Biochemist: The target is a Kazal-type serine protease inhibitor domain-containing protein from Nitrosomonas: MNTLITWLVNSCVLISGRKMKGLGYILIGGMFLFNTISALAEHRAVNVNIGGTGGAVDSASEQKVRKVIGHAFKDGAVDTLYVYSPRAGGPIFIEGGLSLCAEAGFSATTEKFIDFIQRLNAIHPPSGTFYNVELTKACEPIDVMNQPQTCGGIQGKQCASTQQYCDFGIGHCQIADAEGTCKDKPTICTKQYEPVCGCNGITYGNACEAAAAGASIDHVGECNPSQP

The starting binder is a nanobody, numbered sequentially along its chain: QVQLQESGGGLVQAGGSLRLSCAASGRISSNSAMGWFRQAPGKEREFVAAVILALDIPYNADSVKGRFTISRDNAKNTVSLQMNSLKPEDTAVYYCAAASRFTRNPSAYPYWGQGTQVTVSS

Where does it sit?

Structural biologist: Across a target helix bearing Arg66 and Phe73, a strand from Asp79 to Val83, and a loop around Val144 and Met145. Structures and outcomes alike are computed rather than measured, with binding changes reflecting how a prediction model rates each variant's interface.

Biochemist: What does N31S/F102W/Y111M do?

Structural biologist: In CDR1, Asn31 hydrogen-bonds to the target backbone at Val83 and Ser85. In CDR3, Phe102 lies against target Phe73 and pairs backbones with Leu81, while binder Tyr111 rests on target Met145. Computed binding holds about level, so the start remains the running best. Ser31 keeps the Val83 bond, and Trp102 and Met111 preserve the old contacts, which may explain the tolerance.

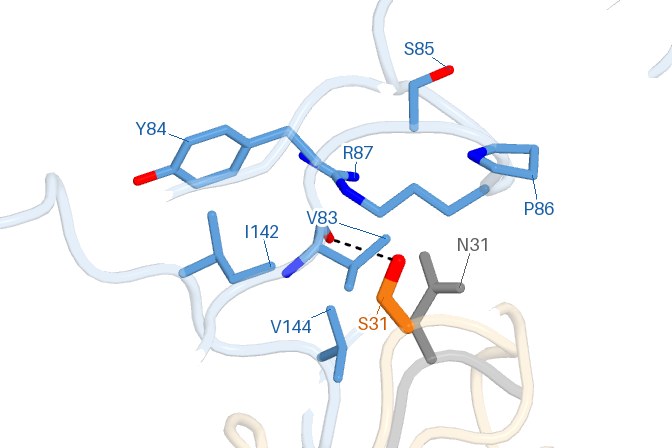
N31S near target Val83, Ser85 and Val144, with the old side chain gray, the new one orange and target residues blue. Throughout, dashed lines are the polar contacts of just the one model drawn; the discussion ignores those that don't recur across predictions.

Biochemist: And S32N/Y59K/F102Y?

Structural biologist: Binder Ser32 grazes target Val144 and Met145, while CDR2's Tyr59 joins Phe102 against target Phe73. Computed binding goes down sharply, and no reliable pose emerges. Added charge or polarity may suit that hydrophobic ring poorly.

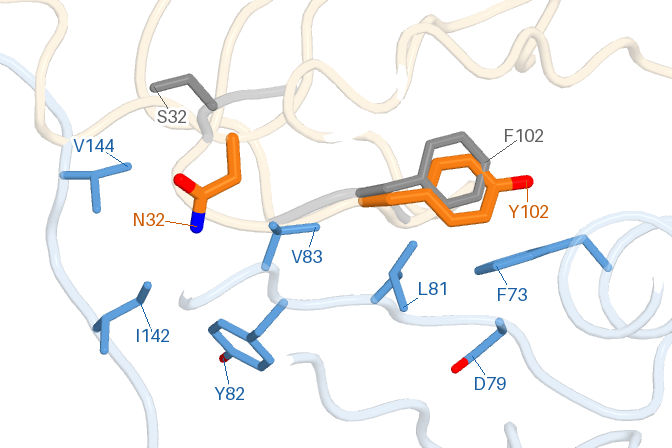
F102Y and S32N overlaid on the earlier pose, near target Phe73, Leu81 and Val144.

Biochemist: What about N31Y/S32G/Y111H?

Structural biologist: Binder Asn31 bonds to the target backbone, and Ser32 and Tyr111 face the target's Met145 loop. These edits are expected to hurt badly. The binder's placement is uncertain, but tyrosine may be too bulky to reproduce asparagine's bonds.

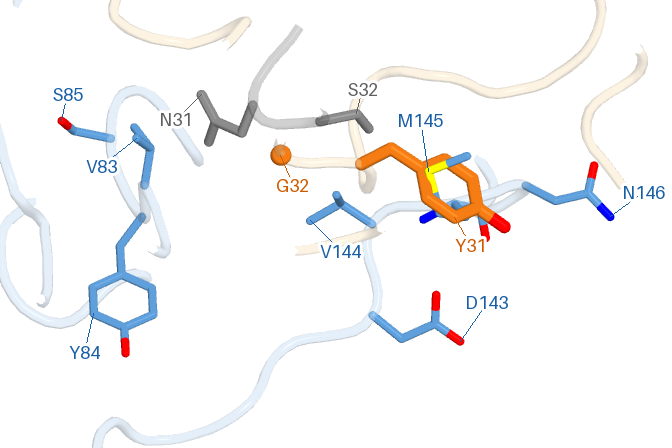
N31Y and S32G overlaid on the earlier pose, near target Val83, Ser85 and Val144.

Biochemist: How does N31F/A98W/R101L fare?

Structural biologist: Besides Asn31, it replaces CDR3's Ala98, which brushes target Met145, and Arg101, which touches target Thr80 and hydrogen-bonds to Tyr82. Computed binding goes far down, leaving no dependable structure. Phenylalanine's side chain cannot make those backbone bonds, and tryptophan may crowd its surroundings.

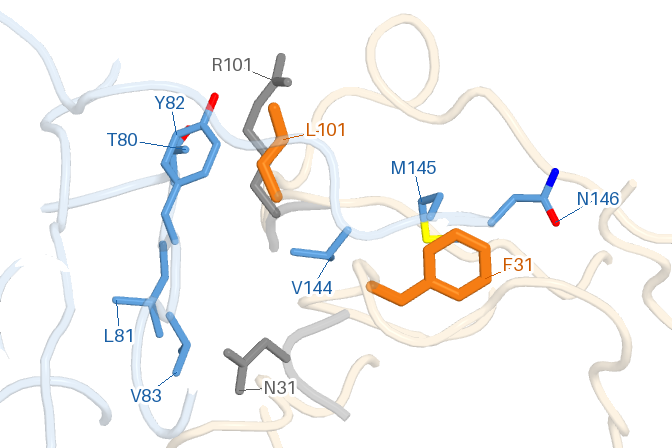
N31F and R101L overlaid on the earlier pose, near target Thr80, Tyr82 and Val83.

Biochemist: And Y59L/A99Y/F102D?

Structural biologist: Binder Tyr59 and Phe102 meet target Phe73, and binder Ala99 skims target Met145. The set is expected to hurt greatly. New contacts cannot be trusted, though burying aspartate's charge beside Phe73 would plausibly be costly.

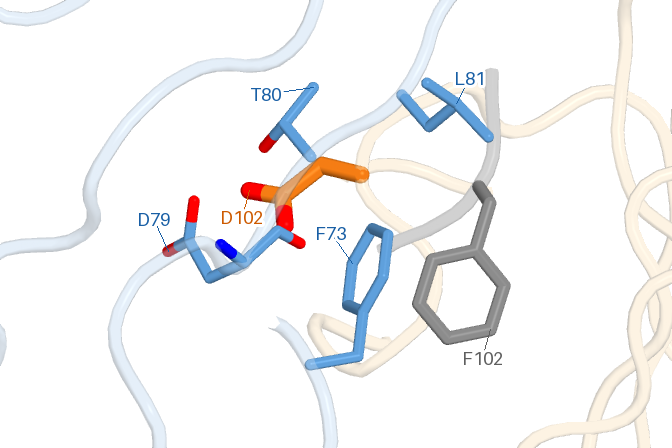
F102D overlaid on the earlier pose, near target Phe73, Asp79 and Leu81.

Biochemist: What happens with S29Y/I57L/S100T?

Structural biologist: Binder Ser29 touches target Val144, and binder Ile57 touches target Arg66. CDR3's Ser100 hydrogen-bonds to target Asp143 and the Val144 backbone. Computed binding goes down. Tyr29 reaches target Gln147 and Pro148, Leu57 only grazes Arg66, and Thr100 bonds to the target's Ile142 backbone instead. Even an extra methyl may shift the fit against this loop.

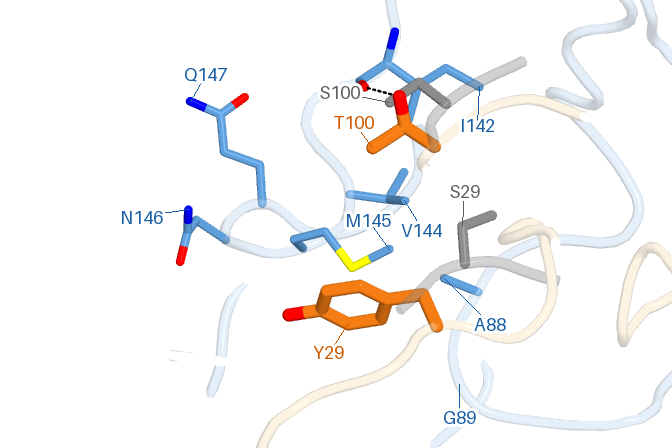
S100T and S29Y near target Ile142, Val144 and Gln147.

Biochemist: What about D56G/R101E/F102L?

Structural biologist: CDR2's Asp56 has no lasting target contact, while binder Arg101 and Phe102 meet target Tyr82 and Phe73, respectively. Computed binding goes down steeply, with the pose unresolved. Glutamate may be unwelcome near a strand carrying target Asp79, but this trial cannot separate the edits.

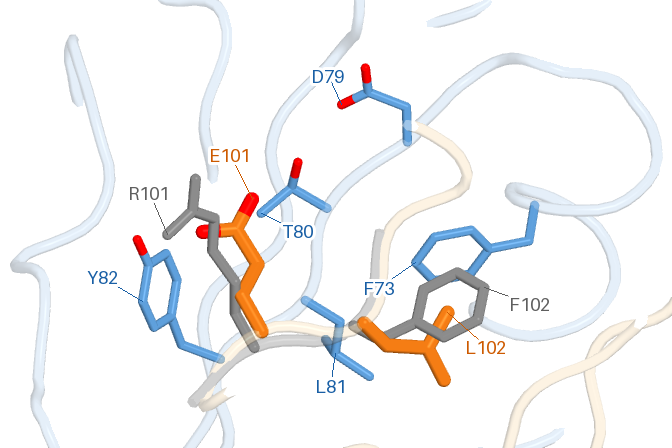
F102L and R101E overlaid on the earlier pose, near target Phe73, Asp79 and Tyr82.

Biochemist: And Y59Q/S100D/T103R?

Structural biologist: Binder Tyr59 covers target Phe73, Ser100 holds the target loop, and Thr103 bonds to the target's Asp79 backbone. Together the edits are expected to hurt severely. Arg103 gains a salt bridge with Asp79, but Gln59 and Asp100 make only glancing contacts. The lost packing and hydrogen bonds probably outweigh the new charge pair.

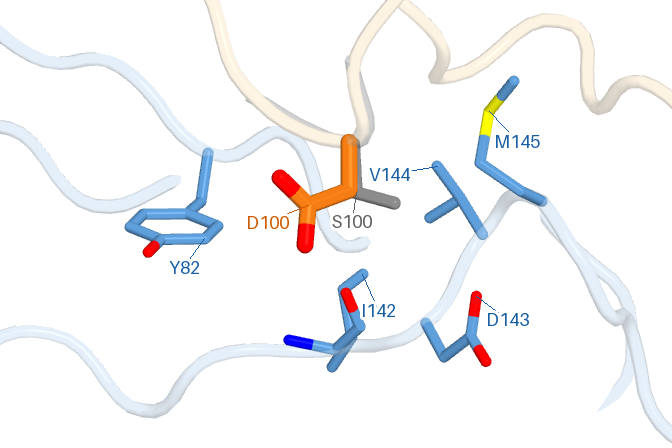
S100D near target Ile142, Asp143 and Val144.

Biochemist: What does L55M/Y59W/S100V do?

Structural biologist: Alongside Tyr59 and Ser100, it changes CDR2's Leu55, which touches target Arg66 and Val83 and bonds to Arg66 through its backbone. Computed binding goes down a long way. Met55 reaches target Leu98 and Leu100, and Trp59 adds target Asp79, but the hydrogen bonds from binder positions 55 and 100 vanish. Extra packing apparently cannot replace them.

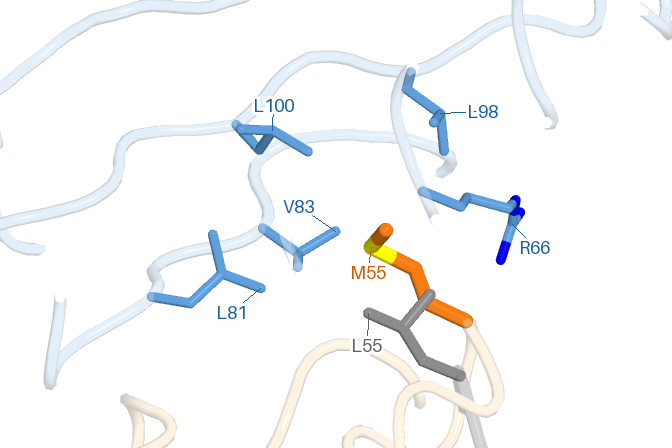
L55M near target Arg66, Val83, Leu98 and Leu100.

Biochemist: And I52L/D56G/F102L?

Structural biologist: CDR2's Ile52 lies on target Leu81 and Val83, binder Asp56 has no steady partner, and Phe102 meets target Phe73 and Leu81. Computed binding goes up sharply, making this the running best. Both leucines keep the old contacts, while binder Ile57 gains target Ile69 and Phe73, and Tyr59 gains target Asp79. A smaller residue at 102 and a flexible glycine may let CDR2 settle against the helix. D56G/F102L also accompanied R101E, so the contrast lies in omitting that edit, adding I52L, or both.

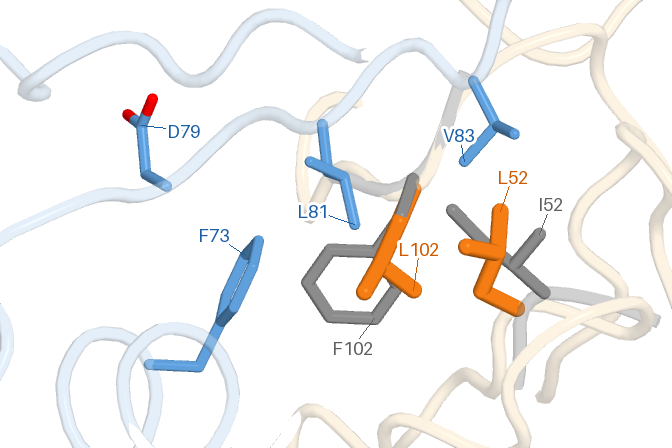
F102L and I52L near target Phe73, Leu81 and Val83.

Biochemist: On that background, what about N31Q/A54S/R101V?

Structural biologist: Binder Asn31 bonds to target Val83 and Ser85, Ala54 has no regular target contact, and Arg101 engages target Thr80 and Tyr82. These edits are expected to help, and they join the running best. Gln31 bonds to the target backbone at Val83 and Tyr84 and also lies against Ser85 and Pro86. Ser54 brushes Val83, and Val101 rests on Tyr82 without a hydrogen bond. Glutamine's longer reach may contribute, though no edit is isolated.

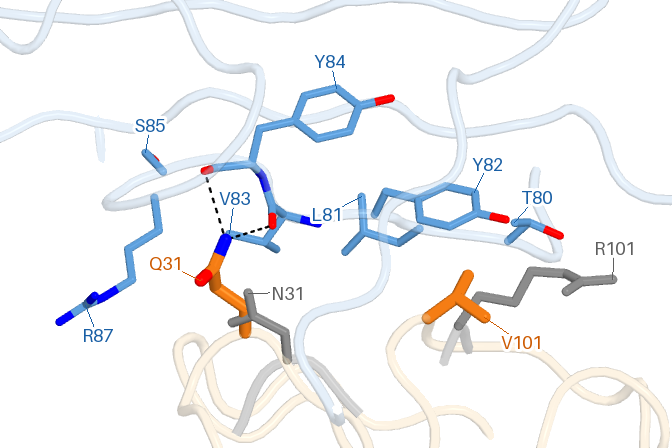
N31Q and R101V near target Tyr82, Val83, Tyr84 and Ser85.

Biochemist: How does Q31I/L55Y/L102T fare?

Structural biologist: Binder Gln31 holds the target backbone, Leu55 now touches target Arg66 and Leu98, and Leu102 touches target Phe73 and Leu81. Computed binding goes down heavily, without a credible pose. Isoleucine lacks the bonding amide, tyrosine may crowd Arg66, and threonine offers less hydrophobic surface.

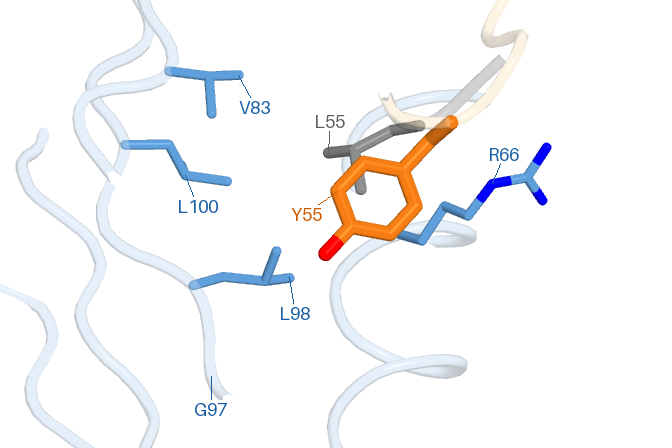
L55Y overlaid on the earlier pose, near target Arg66, Leu98 and Leu100.

Biochemist: And S32L/L55G/Y111E?

Structural biologist: Binder Ser32 skims the target loop, Leu55 meets target Arg66 and Leu98, and Tyr111 rests on target Met145, now also bonding to Asn146. The combination is expected to hurt greatly. The arrangement is unclear, but glycine and glutamate probably give up hydrophobic packing in separate parts of the site.

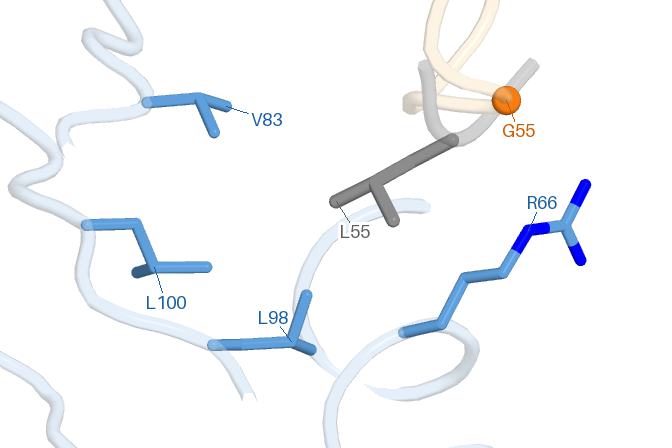
L55G overlaid on the earlier pose, near target Arg66, Val83 and Leu98.

Biochemist: What happens with Y59F/S100R/Y111I?

Structural biologist: Binder Tyr59 touches target Phe73 and Asp79, while Ser100 and Tyr111 bond to the target's Val144 backbone and Asn146, respectively. Computed binding goes far down. Phe59 keeps its contacts, and Arg100 and Ile111 still touch the loop, but both hydrogen bonds disappear, a likely cause.

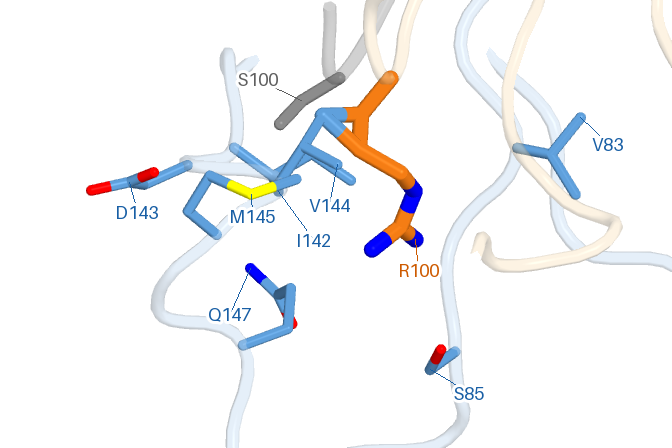
S100R near target Ile142, Asp143 and Val144.

Biochemist: What about I28L/L55M/L102I?

Structural biologist: CDR1's Ile28 lies on target Met145, binder Leu55 on target Arg66 and Leu98, and binder Leu102 on target Phe73 and Leu81. These edits are expected to hurt badly, and the binder cannot be placed reliably. All remain hydrophobic, so shape may matter, but no contacts are available to explain it.

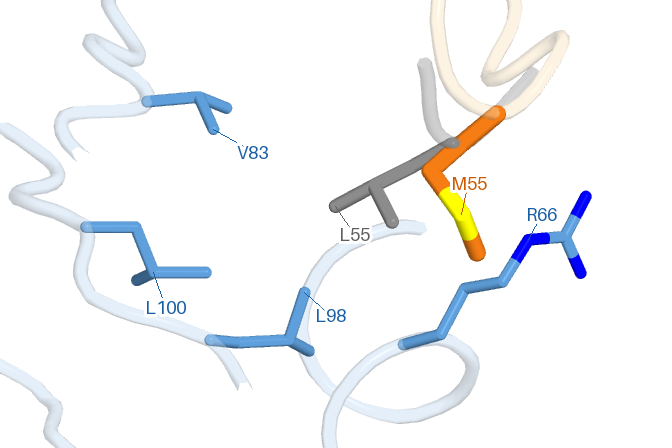
L55M overlaid on the earlier pose, near target Arg66, Leu98 and Leu100.

Biochemist: And S32R/S54N/A98D?

Structural biologist: Binder Ser32 and Ala98 lightly touch target Met145, and Ser54 grazes target Val83. Computed binding goes down steeply, with no trustworthy pose. These small residues may occupy spaces that cannot take bulk or charge.

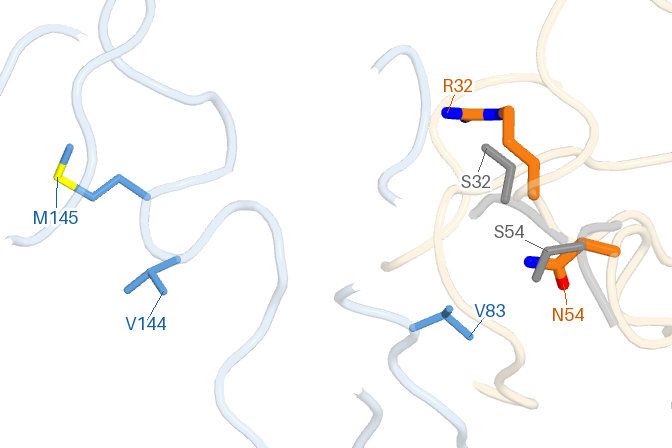
S54N and S32R near target Val83, Val144 and Met145.

Biochemist: What does G26R/T103K/R104S do?

Structural biologist: CDR1's Gly26 has no consistent target contact, and binder Thr103 and Arg104 now only brush the target near Asp79. The edits are expected to hurt severely, and the pose is uncertain. Such faint contacts don't explain the result; altered loop shape might.

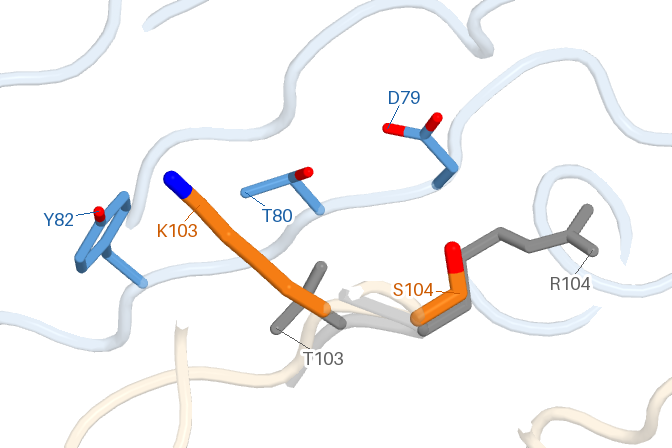
T103K and R104S overlaid on the earlier pose, near target Asp79, Thr80 and Tyr82.

Biochemist: Which design is best overall?

Structural biologist: The one carrying I52L/D56G/F102L and N31Q/A54S/R101V. Its computed binding is far above the start's, and its interface is confidently predicted.

Its sequence is: QVQLQESGGGLVQAGGSLRLSCAASGRISSQSAMGWFRQAPGKEREFVAAVLLSLGIPYNADSVKGRFTISRDNAKNTVSLQMNSLKPEDTAVYYCAAASVLTRNPSAYPYWGQGTQVTVSS

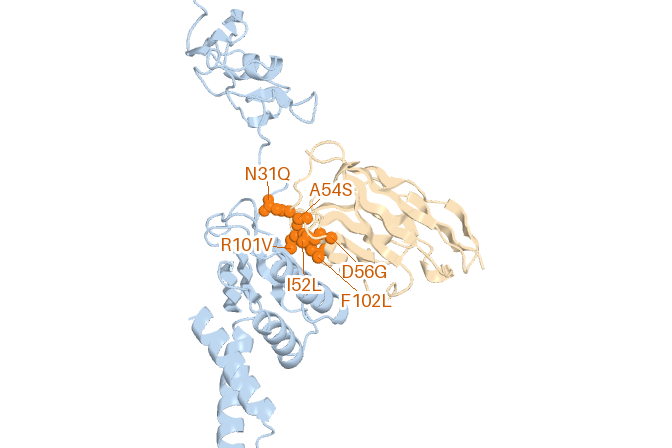
The whole final complex, with the target pale blue, the binder pale orange and side chains that differ from the start as orange spheres.

Biochemist: What does this target want from a binder?

Structural biologist: Since the edits came in groups, individual preferences are inferences. The predictions favor well-fitted hydrophobic side chains over the helix and strand: binder Leu102, Ile57 and Tyr59 around target Phe73, Leu52 on target Leu81 and Val83, Leu55 against target Arg66 and Leu98, and Val101 on target Tyr82.

They also favor hydrogen bonds to the target backbone, from binder Gln31 to Val83 and Tyr84, from a small Ser100 to Val144, and from Leu102's backbone to Leu81. Binder Ile28 and Tyr111 cover target Met145, with the tyrosine also bonding to Asn146.

They disfavor combinations that replace binder Ser100 or Leu55, put hydrophobic residues at 31, enlarge 32 or 98, or bring polar or beta-branched side chains to 102. Above all, they argue against trading the existing hydrogen bonds for extra bulk or a salt bridge.